Designing a minibinder against Streptomyces ZapA

The target was the cell division protein ZapA from Streptomyces.

Target sequence: MTEQPKPQTDTGTDPRPIDVAQVDEDSDWALQIRFNVPDRPEIDDRLLRLTGALNLLVREGLAENNPEARALYRAAYVLLGHQGVERTDAQAYEHVRALARVARTFAALYRRR

Starting binder: SLDEKAINLLIFYLSLDLTPEERQYYIDYFKKQIKKSEKIYKKSGSPEVKYYVQIQKDILNTLKLQAKIFDN

Nothing here was measured in a laboratory: every structure was computed, and every effect was judged from the predicted interface.

1. The first variant changed binder leucine 10 to isoleucine and isoleucine 11 to tryptophan in helix 1, and glutamine 54 to leucine and leucine 65 to phenylalanine in helix 3. On the target, Leu10 had contacted Ala71, Ile11 had met Leu79 and Ala98, Gln54 had grazed Arg70, and Leu65 had rested on Glu68 and Ala69. The combination was predicted to destabilize the complex. The binder could not be placed reliably. The aromatic rings may have been too bulky, but no single mutation could be blamed.

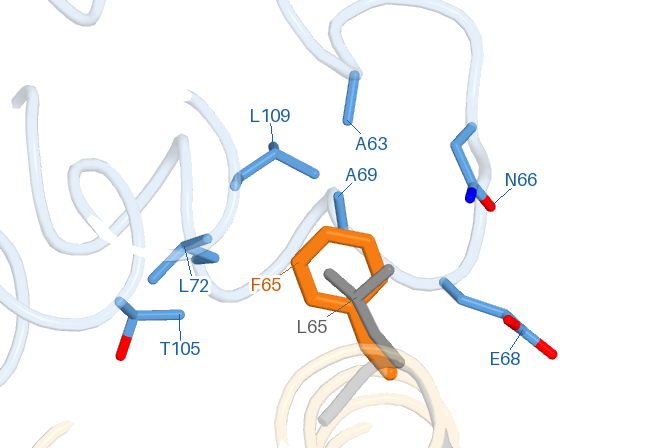
Binder leucine 65 to phenylalanine near target Glu68, Ala69 and Leu72, with the old side chain gray, the new one orange and target residues blue. In every panel, a dashed line is a polar contact in that particular model; the text goes by what most predictions agree on, which may be fewer bonds.

2. Again from the starting design, serine 15 was changed to tryptophan in helix 1, asparagine 61 to histidine and lysine 68 to asparagine in helix 3, and the terminal asparagine 72 to glutamine. Ser15 had hydrogen-bonded to target Arg101, Asn61 and Lys68 had both met target Glu68, and Asn72 had brushed target Arg112. Together, these mutations were predicted to destabilize the complex. No dependable arrangement emerged. Removing the lysine's salt bridge with Glu68 was one possible cause among several.

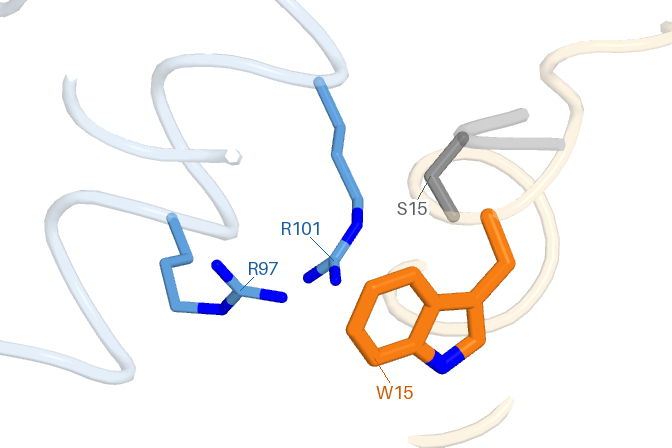
Binder serine 15 to tryptophan, with target Arg97 and Arg101.

3. Leucine 65 to tryptophan was tested alone, at the helix 3 position lying against target Glu68 and Ala69. The prediction was a less stable complex. Its geometry was uncertain, but a large, rigid indole plausibly did not fit the leucine's space. This agreed with the first variant, which had phenylalanine here.

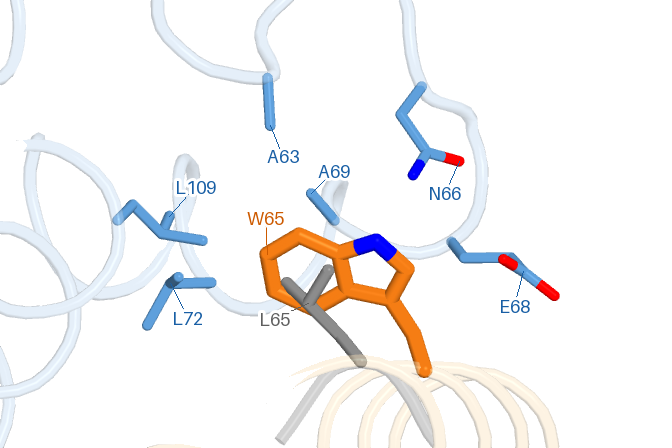
Binder leucine 65 to tryptophan, near target Glu68, Ala69 and Leu72.

4. This variant combined isoleucine 7 to leucine in helix 1 with aspartate 58 to glutamate, asparagine 61 to aspartate and lysine 68 to tyrosine in helix 3. Ile7 had lain against target Arg74, Ala75 and Val78, Asp58 had formed salt bridges with target Arg70 and Arg74, and Asn61 and Lys68 had contacted target Glu68. The set was predicted to destabilize the complex, and the binder's position was unresolved. Adding a negative charge near Glu68 while removing a positive one may have contributed.

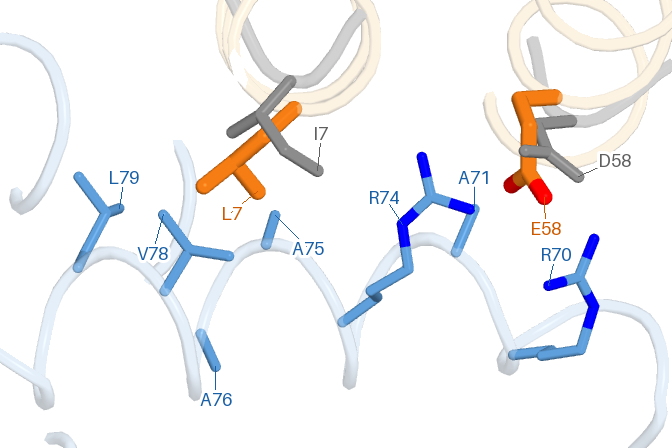
Binder isoleucine 7 to leucine and aspartate 58 to glutamate, with target Arg70, Arg74, Ala75 and Val78.

5. Near the end of helix 3, isoleucine 69 was mutated to glutamine. Its side chain had nestled against target Ala108, Leu109 and Arg112, and its backbone had hydrogen-bonded to Arg112. Destabilization was predicted, with no trustworthy model of the new contacts. A polar amide probably made a poor partner for the alanine and leucine.

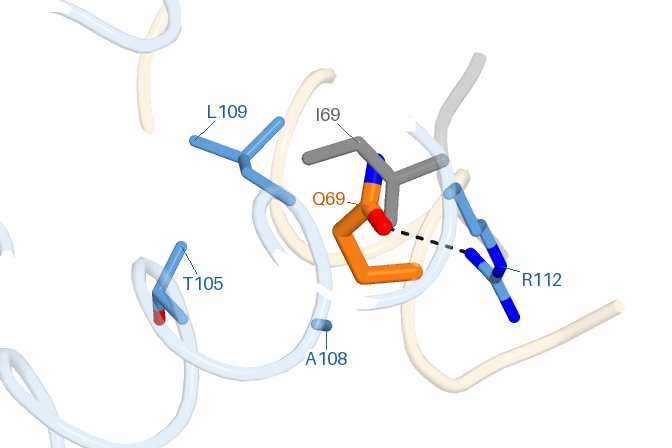
Binder isoleucine 69 to glutamine, with target Ala108, Leu109 and Arg112.

6. Asparagine 61 to lysine put a positive charge on helix 3, where the asparagine had touched target Glu68. This was predicted to destabilize the complex. The binder could not be positioned with confidence, so contacts gave no explanation. A nearby opposite charge did not guarantee a useful salt bridge.

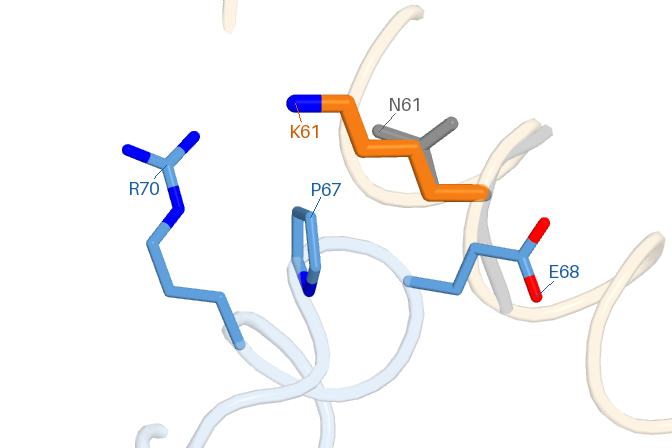
Binder asparagine 61 to lysine, with target Pro67, Glu68 and Arg70.

7. Leucine 10 to isoleucine was now tested alone, at the helix 1 contact with target Ala71. Predicted stability was essentially unchanged, and the starting design remained the running best. Isoleucine kept the contact, as might be expected of a similarly sized hydrophobic residue. This mutation alone therefore did not account for the first variant's outcome.

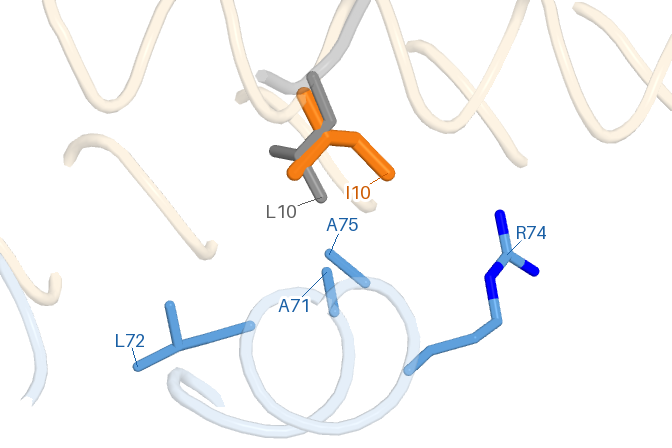
Binder leucine 10 to isoleucine, with target Ala71, Leu72, Arg74 and Ala75.

8. Glutamine 33, in helix 2, had no lasting contact with the target and was changed to glutamate. The mutation was predicted to stabilize the complex, and this variant became the running best. Glu33 also stayed clear of the target, although binder Ile11 gained a contact with target Ala75. The contacts did not explain the benefit, which may have been indirect.

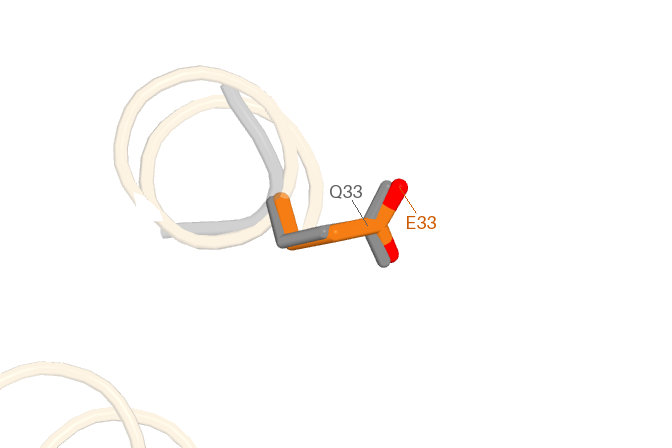
Binder glutamine 33 to glutamate, with no target residue close enough to draw.

9. Leucine 18 to proline altered the loop after helix 1, at another position with no consistent target contact. The complex was predicted to be about as stable as the running best, and the mutation was set aside. Pro18 made no steady contact either, but neighboring Asp17 formed a salt bridge with target Arg101. Proline may have reshaped the loop without a net benefit.

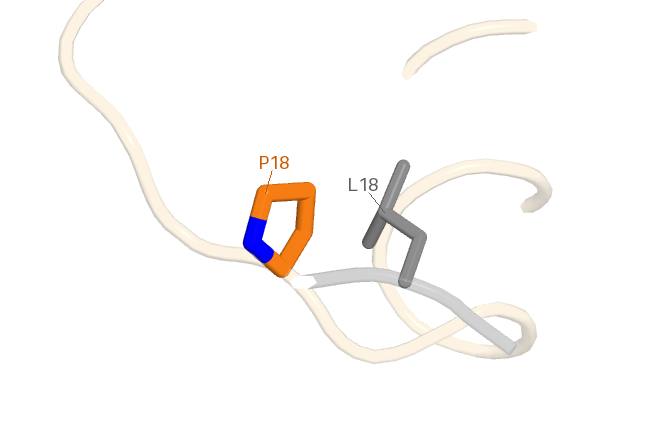
Binder leucine 18 to proline, with no target residue within drawing range.

10. Serine 15 to valine replaced a small polar residue of helix 1 that had leaned on target Arg101. It was predicted to destabilize the complex. Valine touched target Ala98 and Arg101, and its backbone hydrogen-bonded to the arginine. However, binder Ile7 lost target Arg74, and binder Ile69 lost target Ala108. Extra bulk may have nudged the binder away from these contacts, which would also fit the earlier tryptophan variant.

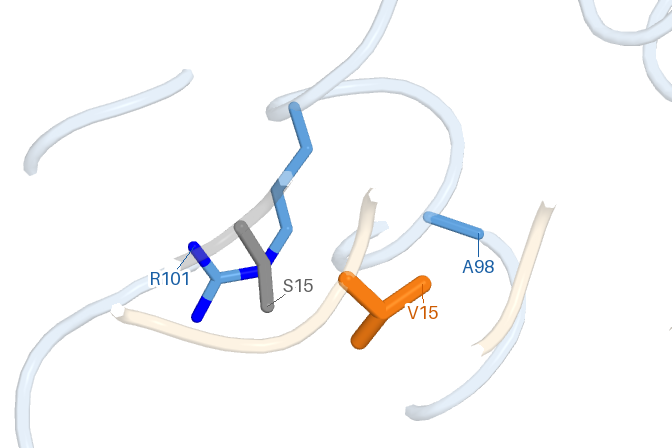
Binder serine 15 to valine, with target Ala98 and Arg101.

11. In helix 3, glutamine 66 was changed to methionine, replacing an amide that had hydrogen-bonded to target Thr105. No appreciable change in stability was predicted, so the running best stood. Methionine found no regular partner, and binder Ile11 lost target Ala75. Apparently neither lost contact was essential.

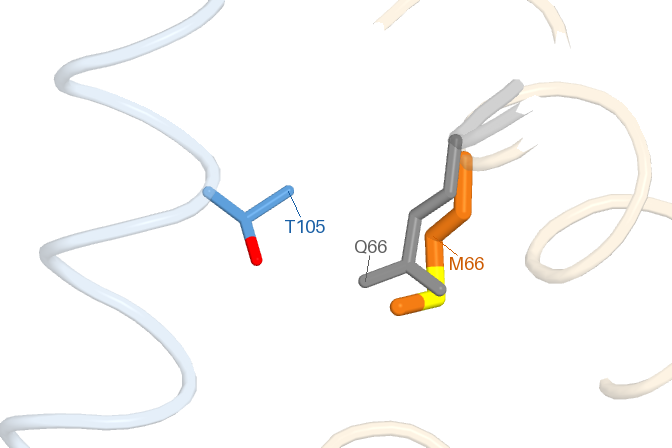
Binder glutamine 66 to methionine, with target Thr105.

12. Lysine 68 to leucine removed the helix 3 residue that formed a salt bridge with target Glu68. A less stable complex was predicted. Leucine only skimmed target Arg112, and a backbone hydrogen bond from binder Ile69 to that arginine did not compensate. The charge pair probably mattered, consistent with the earlier variants carrying asparagine or tyrosine here.

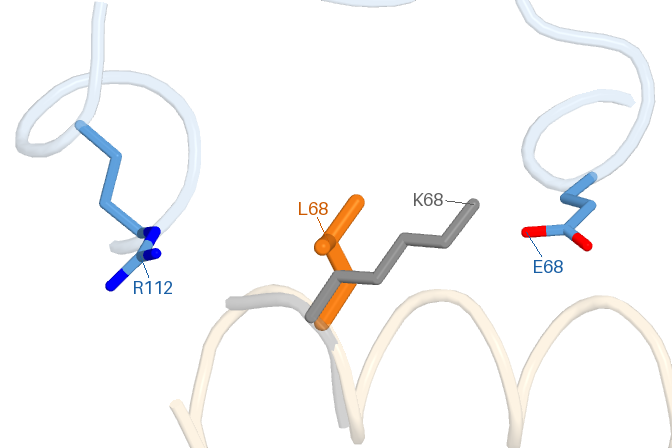
Binder lysine 68 to leucine, with target Glu68 and Arg112.

13. Threonine 62, in helix 3, had only lightly touched target Glu68, Ala71 and Leu72, and was mutated to isoleucine. This was predicted to stabilize the complex greatly, and the variant, which retained Glu33, became the running best. Ile62 settled against Ala71 and Leu72, and the binder shifted. Its Leu10 moved from target Ala71 to Ala75 and Val78, its Ile7 exchanged target Arg74 for His82, and its Ile11 left Ala75. Isoleucine kept threonine's branched shape but replaced the hydroxyl with hydrocarbon, probably filling this nonpolar patch better.

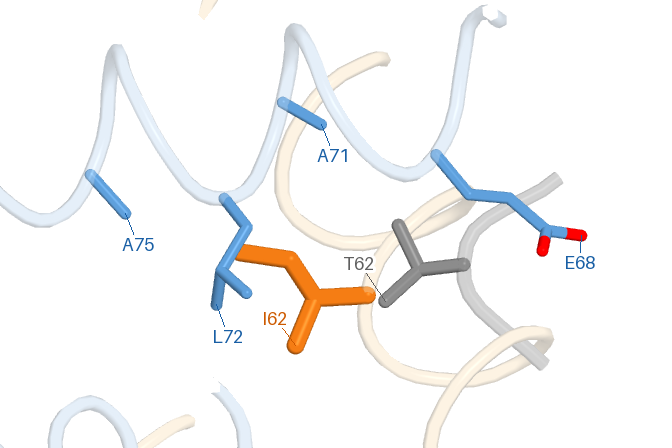
Binder threonine 62 to isoleucine, with target Glu68, Ala71, Leu72 and Ala75.

14. Leucine 14 to glutamine changed a helix 1 residue that had sat against target Ala98 and Val102, with its backbone hydrogen-bonded to Arg101. The mutation was predicted to destabilize the complex severely. Glutamine made only glancing contact with target Leu72, Ala75, Val102 and Thr105. The binder moved, its Ile7 losing target His82 and its Leu10 losing Ala75 and Val78, despite new contacts from binder Leu65 and Phe70. Leu14 had likely been a hydrophobic anchor, in surroundings offering an amide few hydrogen-bond partners.

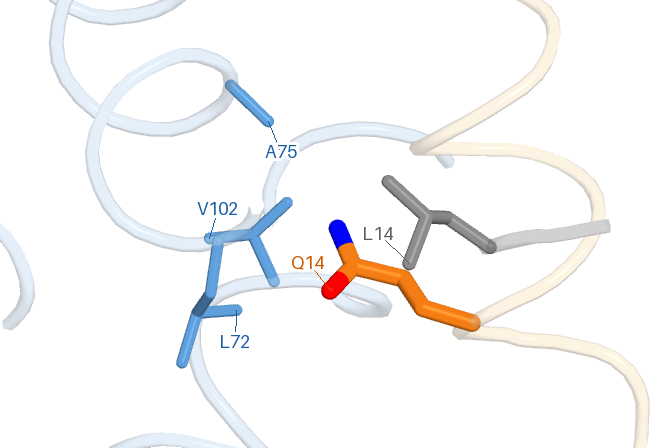
Binder leucine 14 to glutamine, with target Leu72, Ala75 and Val102.

15. Asparagine 61 to leucine revisited the helix 3 position now touching target Pro67 and Glu68. Predicted stability stayed about level, and the running best was kept. Leucine extended the contact to target Ala71. Elsewhere, binder Phe70 gained target Thr105 and Ala108, while binder Gln54 lost target Arg74. The site seemed to tolerate a nonpolar residue without rewarding it.

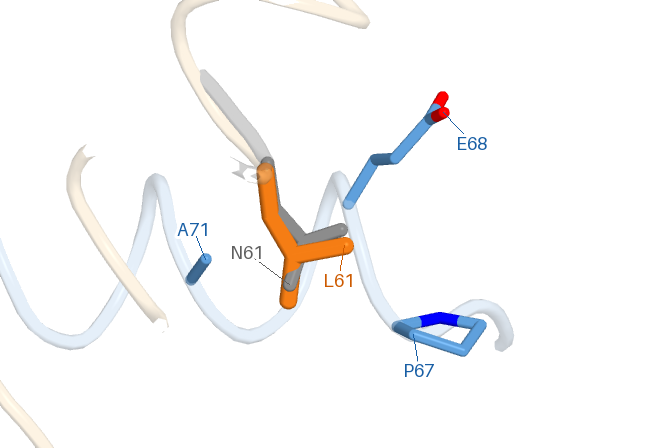
Binder asparagine 61 to leucine, with target Pro67, Glu68 and Ala71.

16. This variant combined isoleucine 11 to glutamate in helix 1, leucine 18 to proline in the loop, and asparagine 61 to leucine and glutamine 66 to glutamate in helix 3. On the target, Ile11 had contacted Leu79 and Glu94, Asn61 had met Pro67 and Glu68, and Gln66 had grazed Arg101 and Thr105, while Leu18 had no steady partner. The set was predicted to stabilize the complex, and all its mutations entered the running best. Glu11 kept target Leu79, hydrogen-bonded to His95 and formed a salt bridge with Arg87, though it lay near the like-charged Glu94. Glu66 formed a salt bridge with target Arg101, which Pro18 also touched, and Leu61 again reached target Ala71. Binder Asp17 paired with target Arg104, while binder Leu14 lost target Val102. The new charge pairs were a plausible cause, since Pro18 and Leu61 had each been neutral earlier, but neither glutamate was tested alone.

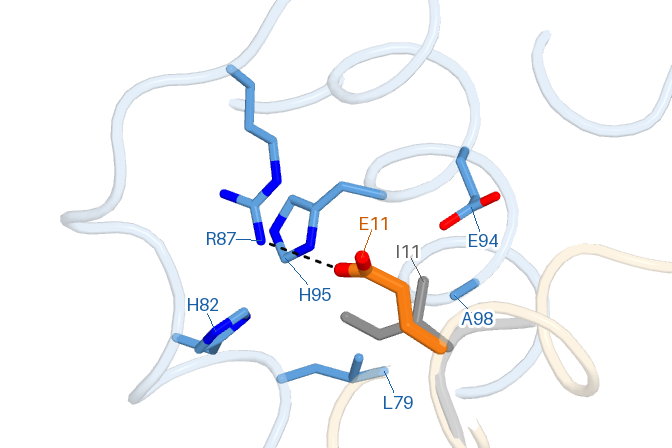
Binder isoleucine 11 to glutamate, with target Leu79, Arg87, Glu94 and His95.

17. Phenylalanine 70 to tyrosine added a hydroxyl to the helix 3 ring that had lain against target Arg104, Thr105 and Ala108. The complex was predicted to be neither more nor less stable, and phenylalanine was retained. Tyrosine hydrogen-bonded to Thr105 but gave up the packing, in what seemed an even trade.

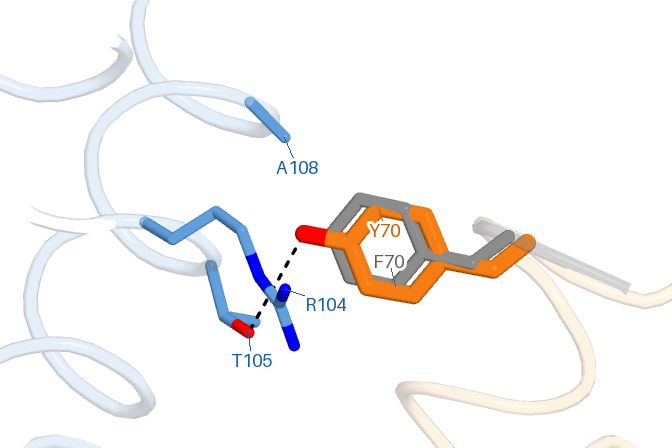
Binder phenylalanine 70 to tyrosine, with target Arg104, Thr105 and Ala108.

The best design overall was variant 16, carrying Glu11, Pro18, Glu33, Leu61, Ile62 and Glu66. Its interface was modelled with confidence, and it was predicted to form a far more stable complex than the starting design.

Final binder: SLDEKAINLLEFYLSLDPTPEERQYYIDYFKKEIKKSEKIYKKSGSPEVKYYVQIQKDILLILKLEAKIFDN

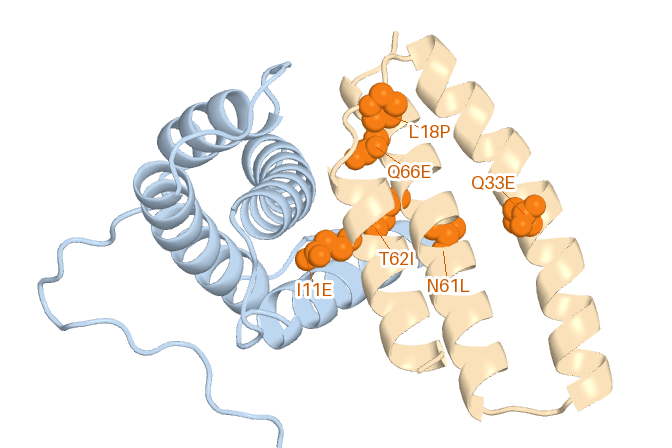
The whole final complex, with the target pale blue, the binder pale orange and side chains differing from the start as orange spheres.

The predictions favored a binder that laid hydrophobic side chains from helices 1 and 3 against the target's helices. The clearest cases were binder Ile62 on target Ala71 and Leu72, and binder Leu14 by target Ala98. Ile69 on target Leu109 and Leu65 on target Glu68, Leu72 and Thr105 were also preferred to their tested replacements. Binder Ile7 and Leu10 covered the target surface around Ala75, Val78 and His82.

Around this core, the predictions favored complementary charges, most directly binder Lys68 opposite target Glu68. Binder Glu11, Asp17, Asp58 and Glu66 paired with target Arg87, Arg104, Arg74 and Arg101, respectively, although their individual contributions were not isolated. Glu33 was favored for reasons that remained unclear.

The predictions argued against glutamine at binder positions 14 and 69, the smaller and more polar threonine at 62, extra bulk at 15 and 65, lysine at 61, and loss of the positive charge at 68.